# Reshaping a minibinder against sigma-70

Target, an RNA polymerase sigma-70 subunit from unclassified Bacteroidota, or possibly one domain of it: MLSGDTQAFRDLYHLHSTSAWNMAMYVCANETLAKDAVQNSFTSVFKYLSSFRFDSSFKTWLLRIVHNESCRIMKQETKYQWTEYEEELKDWRDITFEAEVPINSKELKHEIANVLVKMKHVEALVLKLFYLEEMSMKEITEIMNCTLGNVKVLLYRARKSFKTWIESSNLAEYNERG

Starting binder, 66 residues: PPLSLSFLSGFSPEEQARIQRAGELVEATDPEDARYIAFLLAVYLSKDGDAERLRRIFRYLLSYIR

In silico complex, binder last:
Amino acid sequence: MLSGDTQAFRDLYHLHSTSAWNMAMYVCANETLAKDAVQNSFTSVFKYLSSFRFDSSFKTWLLRIVHNESCRIMKQETKYQWTEYEEELKDWRDITFEAEVPINSKELKHEIANVLVKMKHVEALVLKLFYLEEMSMKEITEIMNCTLGNVKVLLYRARKSFKTWIESSNLAEYNERG
Amino acid sequence: PPLSLSFLSGFSPEEQARIQRAGELVEATDPEDARYIAFLLAVYLSKDGDAERLRRIFRYLLSYIR
Repeated sequence: MLSGDTQAFRDLYHLHSTSAWNMAMYVCANETLAKDAVQNSFTSVFKYLSSFRFDSSFKTWLLRIVHNESCRIMKQETKYQWTEYEEELKDWRDITFEAEVPINSKELKHEIANVLVKMKHVEALVLKLFYLEEMSMKEITEIMNCTLGNVKVLLYRARKSFKTWIESSNLAEYNERG
Repeated sequence: PPLSLSFLSGFSPEEQARIQRAGELVEATDPEDARYIAFLLAVYLSKDGDAERLRRIFRYLLSYIR
């Protein structure tokens, strides 16, 4: 008989792999780094599978692991990019995508992603978790290891920042149409 | 009052449920921010659909703004 832990892991992977990928991409904004974060996260989940007790918050627990791993990788990447910046002068933050109108939904999604990249990282993350992943504020506190008050303030700031960046972008005309 | 779900005829039951929940999030958002949140949600809910699909979702979500 195959181990029940192996089948349970496979089932959980299939149920949650998309959410894990989305979380890693939200933090890393880079497919190579996000792939590494997801792989490392599920390796950790597998290692602890035999000691895992069922919890109604498995998705939240998984996303916390993915968030922590993604942040760890980005901290390493930030040190690398900082070193490269001091020696080579990087301009990757100033790249703006310009697109012809009308823009289809796929192109608009990319333009919104560009807006989100311009926001403070933690504010953009909370906005995506709350509105796009439909996480409750309580779940966000568990994922990001912060307080409910922090999440409320971050969401408030995130909405204001998003509005400001949309108003200053080529998306303003789409938002103003009813 | 918000537009009825019949405005979303042609969307699958799962899609309609997601769009309705998004409308509730828009309704809960301060009016000065709600239009921008509705736009964010509409673009992501339309997936890779055409502009008309996006427009229908956006108009539906805007109807939740007080």

The site was largely helical, with a hydrophobic surface formed by the target's I112, L127, F130, Y131, L132 and F162. Around it lay charged residues, including K109, E134, R159 and K160, and the chain's end at Y174 to G178. The binder laid its second helix across this surface, with its first and third helices at the edges. Below, residues numbered above 100 belong to the target and the rest to the binder.

All structures here were modeled, so every effect on binding is a prediction rather than a measurement.

## Round 1: S4D+L40Y

With S4D+L40Y, predicted affinity fell sharply. Loop position 4 had no lasting target contact before or after. L40, in helix 2, sat against I112, L127, L132 and F162, and tyrosine kept these while adding Y131. Its hydroxyl may have been costly in so hydrophobic a pocket, though the two replacements were not separated.

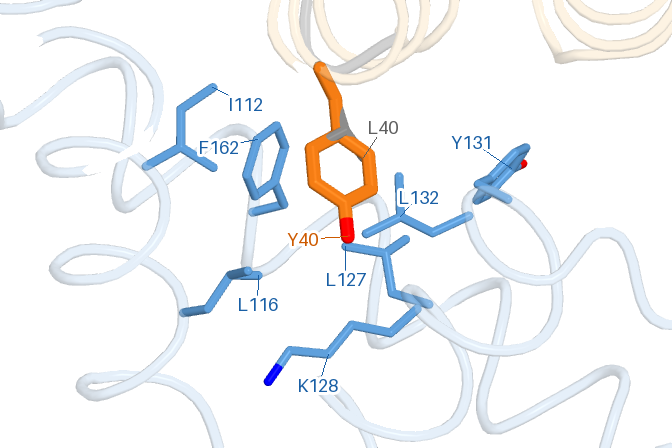
L40Y near the target's I112, L127, L132 and F162, with the old side chain gray, the new one orange and target residues blue. The close-ups each come from a single predicted structure, whose polar contacts are dashed; a bond that most other predictions lack is treated as absent in the text.

## Round 2: L25R

L25R ranked better and became the running best. The leucine in helix 1 had rested on F130 and Y131. Arginine preserved that packing, reached E134 and hydrogen-bonded to the backbone of F130 and M135, while the binder's T29 gained a hydrogen bond to Y131. A longer side chain seemed to suit this boundary between aromatic and polar surface.

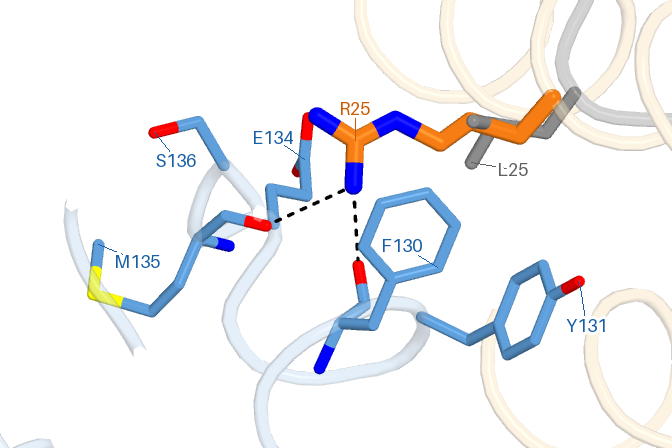
L25R beside the target's F130, Y131, E134 and M135.

## Round 3: Y44H

Computed binding went down steeply with Y44H. In helix 2, tyrosine had spanned K109, I112 and L132, whereas histidine touched only L132. The binder shifted, losing the contacts of R25 and T29 with Y131 and the salt bridge from E32 to K160. That wider rearrangement may have mattered more than the local loss of packing.

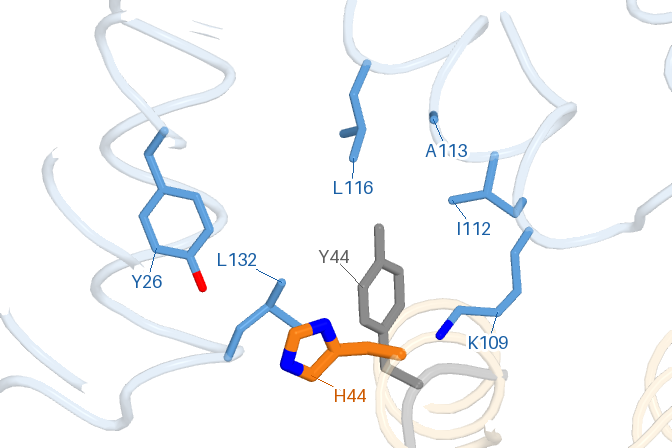
Y44H with the target's K109, I112 and L132.

## Round 4: E32D+L41I

Predicted binding was much weaker for E32D+L41I. The shorter acid at loop position 32 traded K160 for K163, and isoleucine in helix 2 added L132 to leucine's contact with Y131. Again the binder moved, and R25 and T29 let go of Y131. Branching close to the backbone could have disturbed the helix's seating, but L41I was not tested alone.

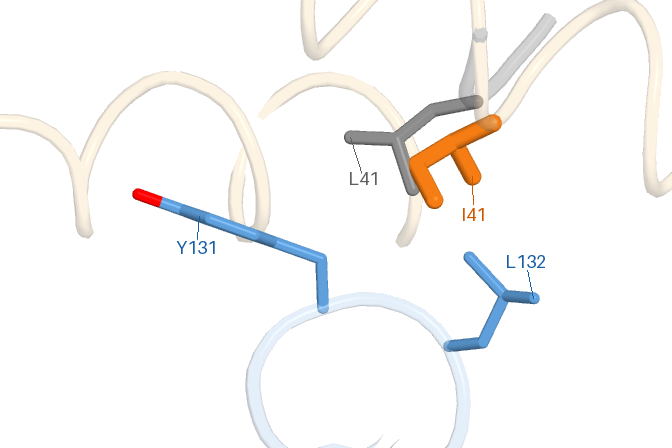
L41I next to the target's Y131 and L132.

## Round 5: L40F+Y44E

Predicted affinity rose with L40F+Y44E, making it the running best. In this comparison L40 touched L127, L132 and F162, and phenylalanine reached I112 as well, plausibly filling the pocket without burying a hydroxyl. E44 retained only L132, just as histidine had, but the binder stayed in place. New hydrogen bonds joined R18 to the Y131 backbone and the S46 backbone to K109. The credit belonged to the pair.

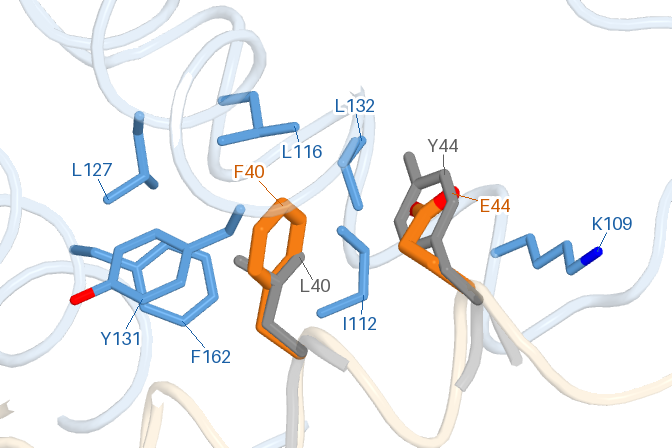
L40F+Y44E among the target's K109, I112, L127, L132 and F162.

## Round 6: E32D+S46L

E32D+S46L ranked worse. D32 gave up the K160 salt bridge and only grazed K160 and K163. At the end of helix 2, leucine kept serine's backbone hydrogen bond to K109 and added packing on S105. That addition came with losses in helix 1, where R18 loosened from Y131 and E134, and R25 from M135.

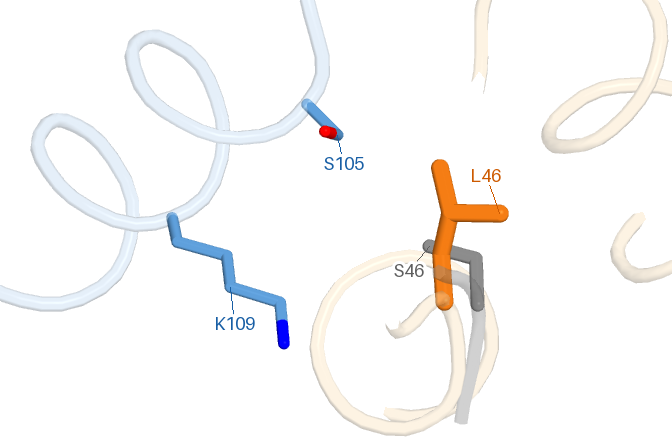
S46L near the target's S105 and K109.

## Round 7: T29Y+F39S

For T29Y+F39S, computed binding went far down. Tyrosine at loop position 29 lost threonine's hydrogen bond to Y131 and found no stable partner. F39, in helix 2, had lain against I112, L171, Y174 and N175, and serine offered only a hydrogen bond to N175. Removing so much nonpolar surface was a likely cost, although either replacement could have contributed.

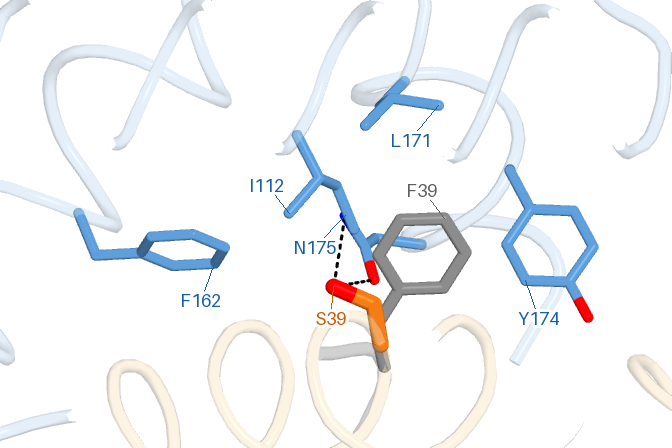
F39S with the target's I112, L171, Y174 and N175.

## Round 8: F40V

F40V ranked far worse. Phenylalanine had filled the space among I112, L127, L132 and F162; with valine, the complex could not be modeled reliably. No new contacts could therefore be read, but a short, branched side chain probably left this central pocket underfilled.

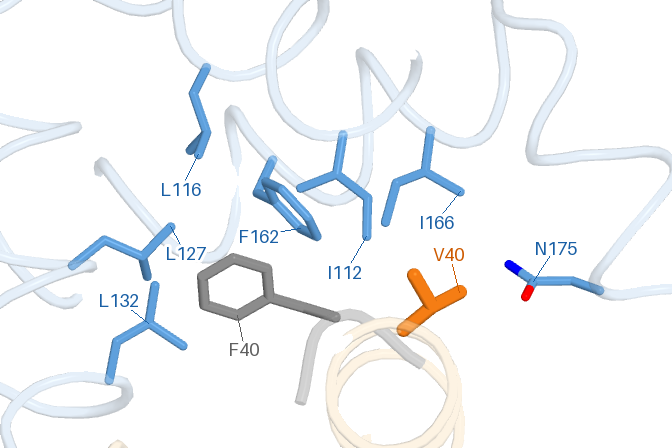
F40V at the pocket lined by the target's I112, L127, L132 and F162.

## Round 9: E32D+E44M

Predicted affinity was essentially unchanged by E32D+E44M, and the running best stayed. D32 again lost the K160 salt bridge, while methionine touched L132 as glutamate had. Unless the effects cancelled, neither that bridge nor the charge at position 44 was essential in this design.

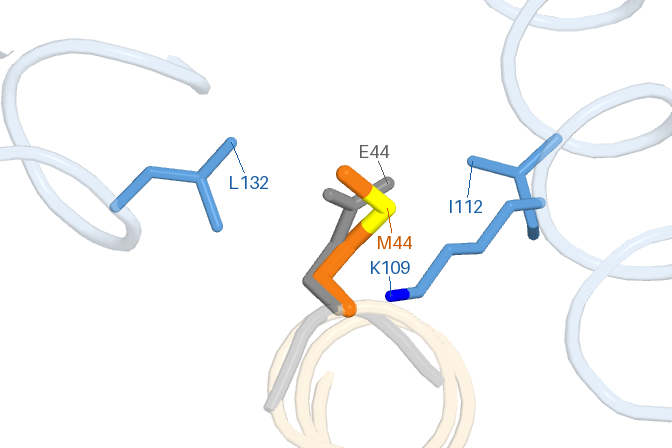
E44M beside the target's K109, I112 and L132.

## Round 10: R18Q+R35Y

R18Q+R35Y made predicted binding far weaker. R18, in helix 1, had formed a salt bridge with E134 and hydrogen bonds to the backbone of Y131 and L132. The shorter, neutral glutamine merely brushed E134. In helix 2, tyrosine kept R35's contacts with N175 and E176 and added R177. The contacts pointed toward the loss of R18, without isolating it.

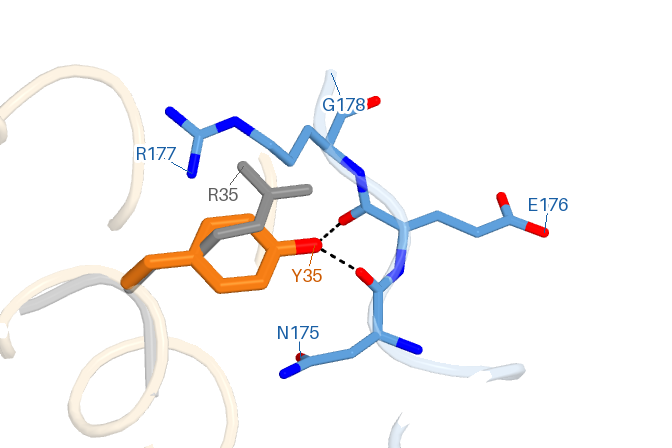
R35Y along the target's N175, E176 and R177.

## Round 11: R35Q+Y36R

Computed binding went down with R35Q+Y36R. Glutamine held the N175 backbone and touched R177, but lost E176. Next along helix 2, Y36 had packed against F162, K163, I166, E167 and N175 and hydrogen-bonded to E167. Arginine kept most of this packing and made a salt bridge with E167, but placed a positive charge near K163, which may have offset the benefit.

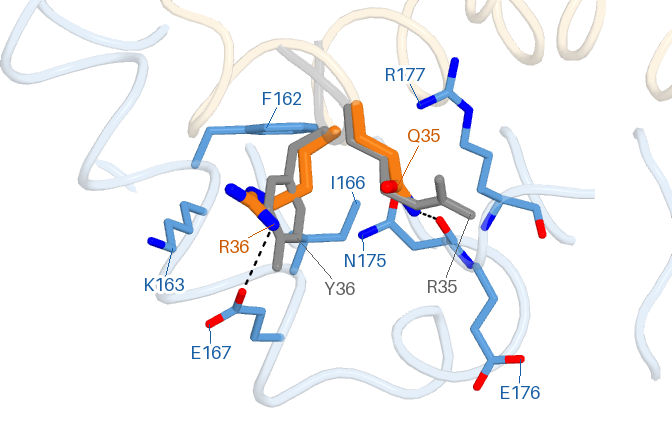
R35Q+Y36R facing the target's K163, I166, E167, N175 and E176.

## Round 12: F58R

F58R ranked about level with the running best and was not kept. The phenylalanine in helix 3 had only skimmed Y174, N175 and G178. Arginine hydrogen-bonded to N175 and the Y174 backbone, but R35 lost E176 and F39 lost N175. It looked like an exchange of contacts with no net gain.

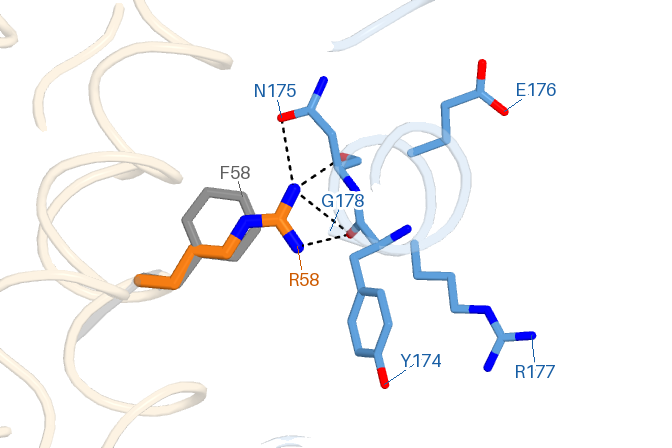
F58R near the target's Y174, N175 and G178.

## Round 13: E32D+L54V

Predicted binding was stronger with E32D+L54V, the new running best. D32 once more sat only loosely by K160 and K163. In helix 3, valine packed against L108, which leucine had hardly reached. F40 gained L116, E44 formed a salt bridge with K109, and K47 took over from S46 in the backbone bond to K109. Since no earlier design with E32D had improved, the smaller valine may have let the binder settle closer, though it was never tried alone.

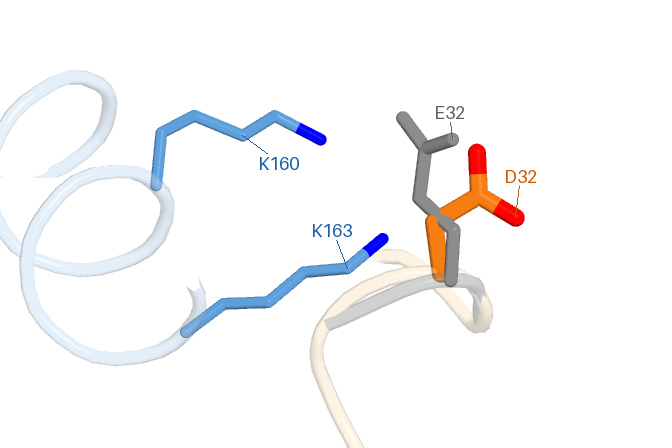
E32D with the target's K160 and K163.

## Round 14: R25V+R35Y

With R25V+R35Y, predicted affinity fell. Valine touched only Y131, giving up arginine's packing on F130 and E134 and its bonds to the target backbone. T29 also lost its hydrogen bond to Y131. Y35 reproduced most of R35's contacts with N175 and E176, so the shortened reach at position 25 seemed the likelier cause.

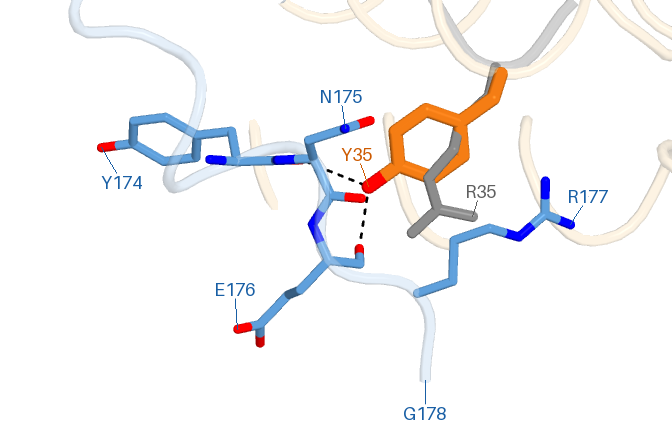
R35Y against the target's N175 and E176.

## Round 15: R25Y+D48E

R25Y+D48E ranked much worse. Tyrosine kept the packing on F130, Y131 and E134 without arginine's hydrogen bonds. In the loop after helix 2, D48 had lightly touched K106 and K109, whereas glutamate made no persistent contact. Both E44 and K47 lost their links to K109, so two separate edges of the interface had changed.

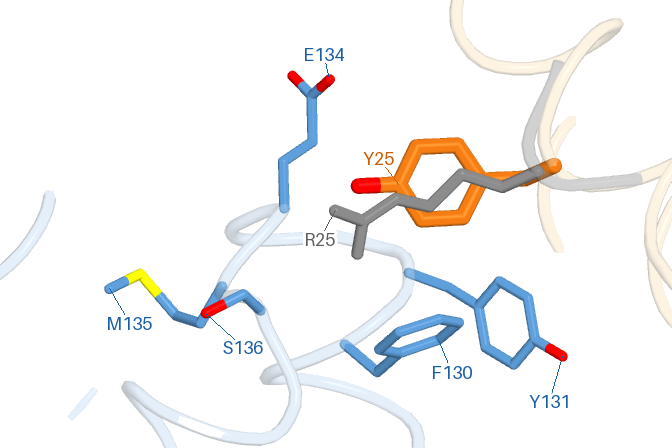
R25Y beside the target's F130, Y131, E134 and M135.

## Round 16: R21Q+D33Y

Computed binding went down heavily for R21Q+D33Y, and no trustworthy arrangement of the complex emerged. R21 in helix 1 had paired with E134, while D33 in helix 2 had lain against R159 and formed a salt bridge with K160. Removing both complementary charges probably hurt, as may the added bulk at 33, but their shares were unknown.

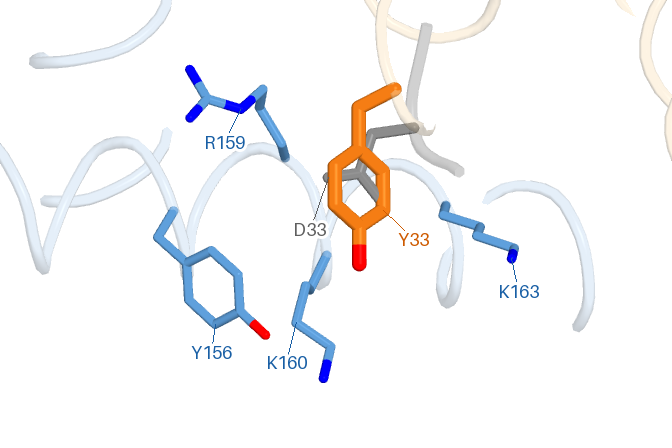
D33Y near the target's R159, K160 and K163.

## Round 17: E44M+F58R

Predicted affinity fell a long way with E44M+F58R. Methionine kept L132 but lost the K109 salt bridge, and R58 packed on Y174 in place of N175 and G178. The binder shifted, stripping contacts from R18 and R25. Both replacements had appeared in neutral rounds, but before E44 paired with K109. Their tolerance apparently depended on the surrounding design or on being apart.

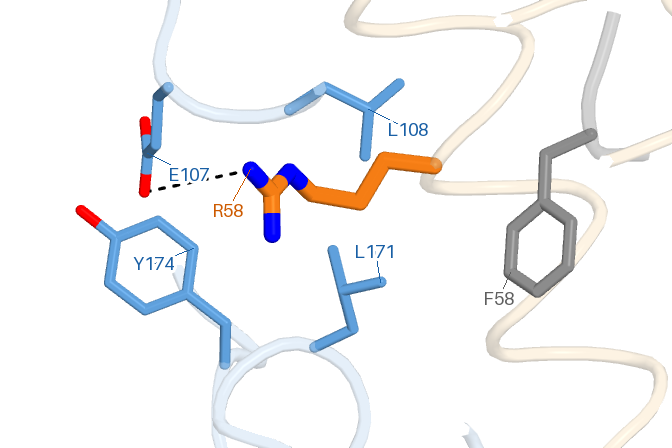
F58R near the target's L108, L171 and Y174, with the old binder laid onto the new pose.

## Round 18: R25Y

R25Y alone left predicted binding about the same and was not carried forward. Tyrosine covered F130, Y131 and E134 as arginine had, and F40 gained a contact with Y131. Arginine's hydrogen bonds were thus dispensable here, suggesting that reach and packing mattered more. The result also implicated D48E, alone or combined with R25Y, in the drop in round 15.

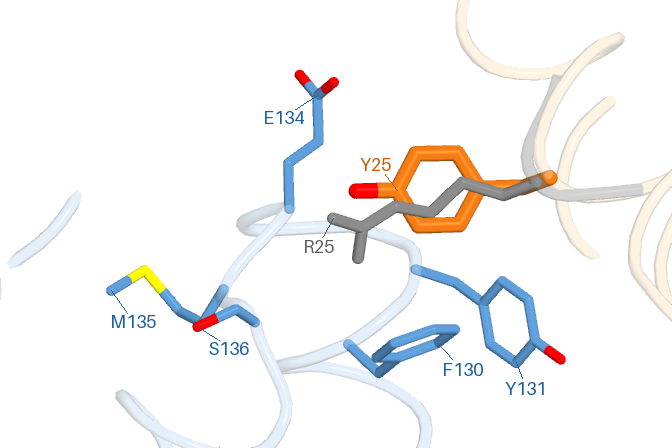
R25Y with the target's F130, Y131, E134 and M135.

## What the predictions favored

The best design overall came from round 13 and carried L25R+E32D+L40F+Y44E+L54V. It ranked far better than the starting binder, and its interface was modeled with confidence.

Final binder: PPLSLSFLSGFSPEEQARIQRAGERVEATDPDDARYIAFFLAVELSKDGDAERVRRIFRYLLSYIR

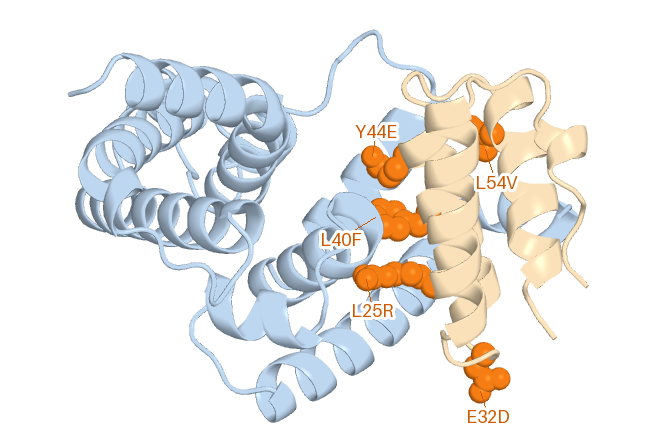
The final complex, with the target pale blue, the binder pale orange and side chains that differed from the start as orange spheres.

The predictions favored a hydrophobic center on helix 2. Position 40 called for a large nonpolar side chain, with phenylalanine reaching I112, L116, L127, L132 and F162. Aromatic Y36 and F39 extended the packing toward I166, L171 and Y174, supported by the aliphatic I37, L41 and V43, although evidence for these came only from paired replacements or contacts.

Around that center, the models favored arginines at 18 and 21 facing E134, an acid at 33 facing R159 and K160, and arginine or tyrosine at 25 to span F130, Y131 and E134. The best design also held K109 with E44 and the K47 backbone, and L108 with a compact V54. The salt bridge from position 32 appeared expendable.

The clearest replacements to avoid were valine at 40 and histidine at 44, followed by glutamate at 48. Paired changes also cautioned against tyrosine at 40, serine at 39, valine at 25, arginine at 36 and removing the charges at 18, 21 and 33. Throughout, an extra local contact did little for predicted affinity when the binder shifted or lost its hold elsewhere.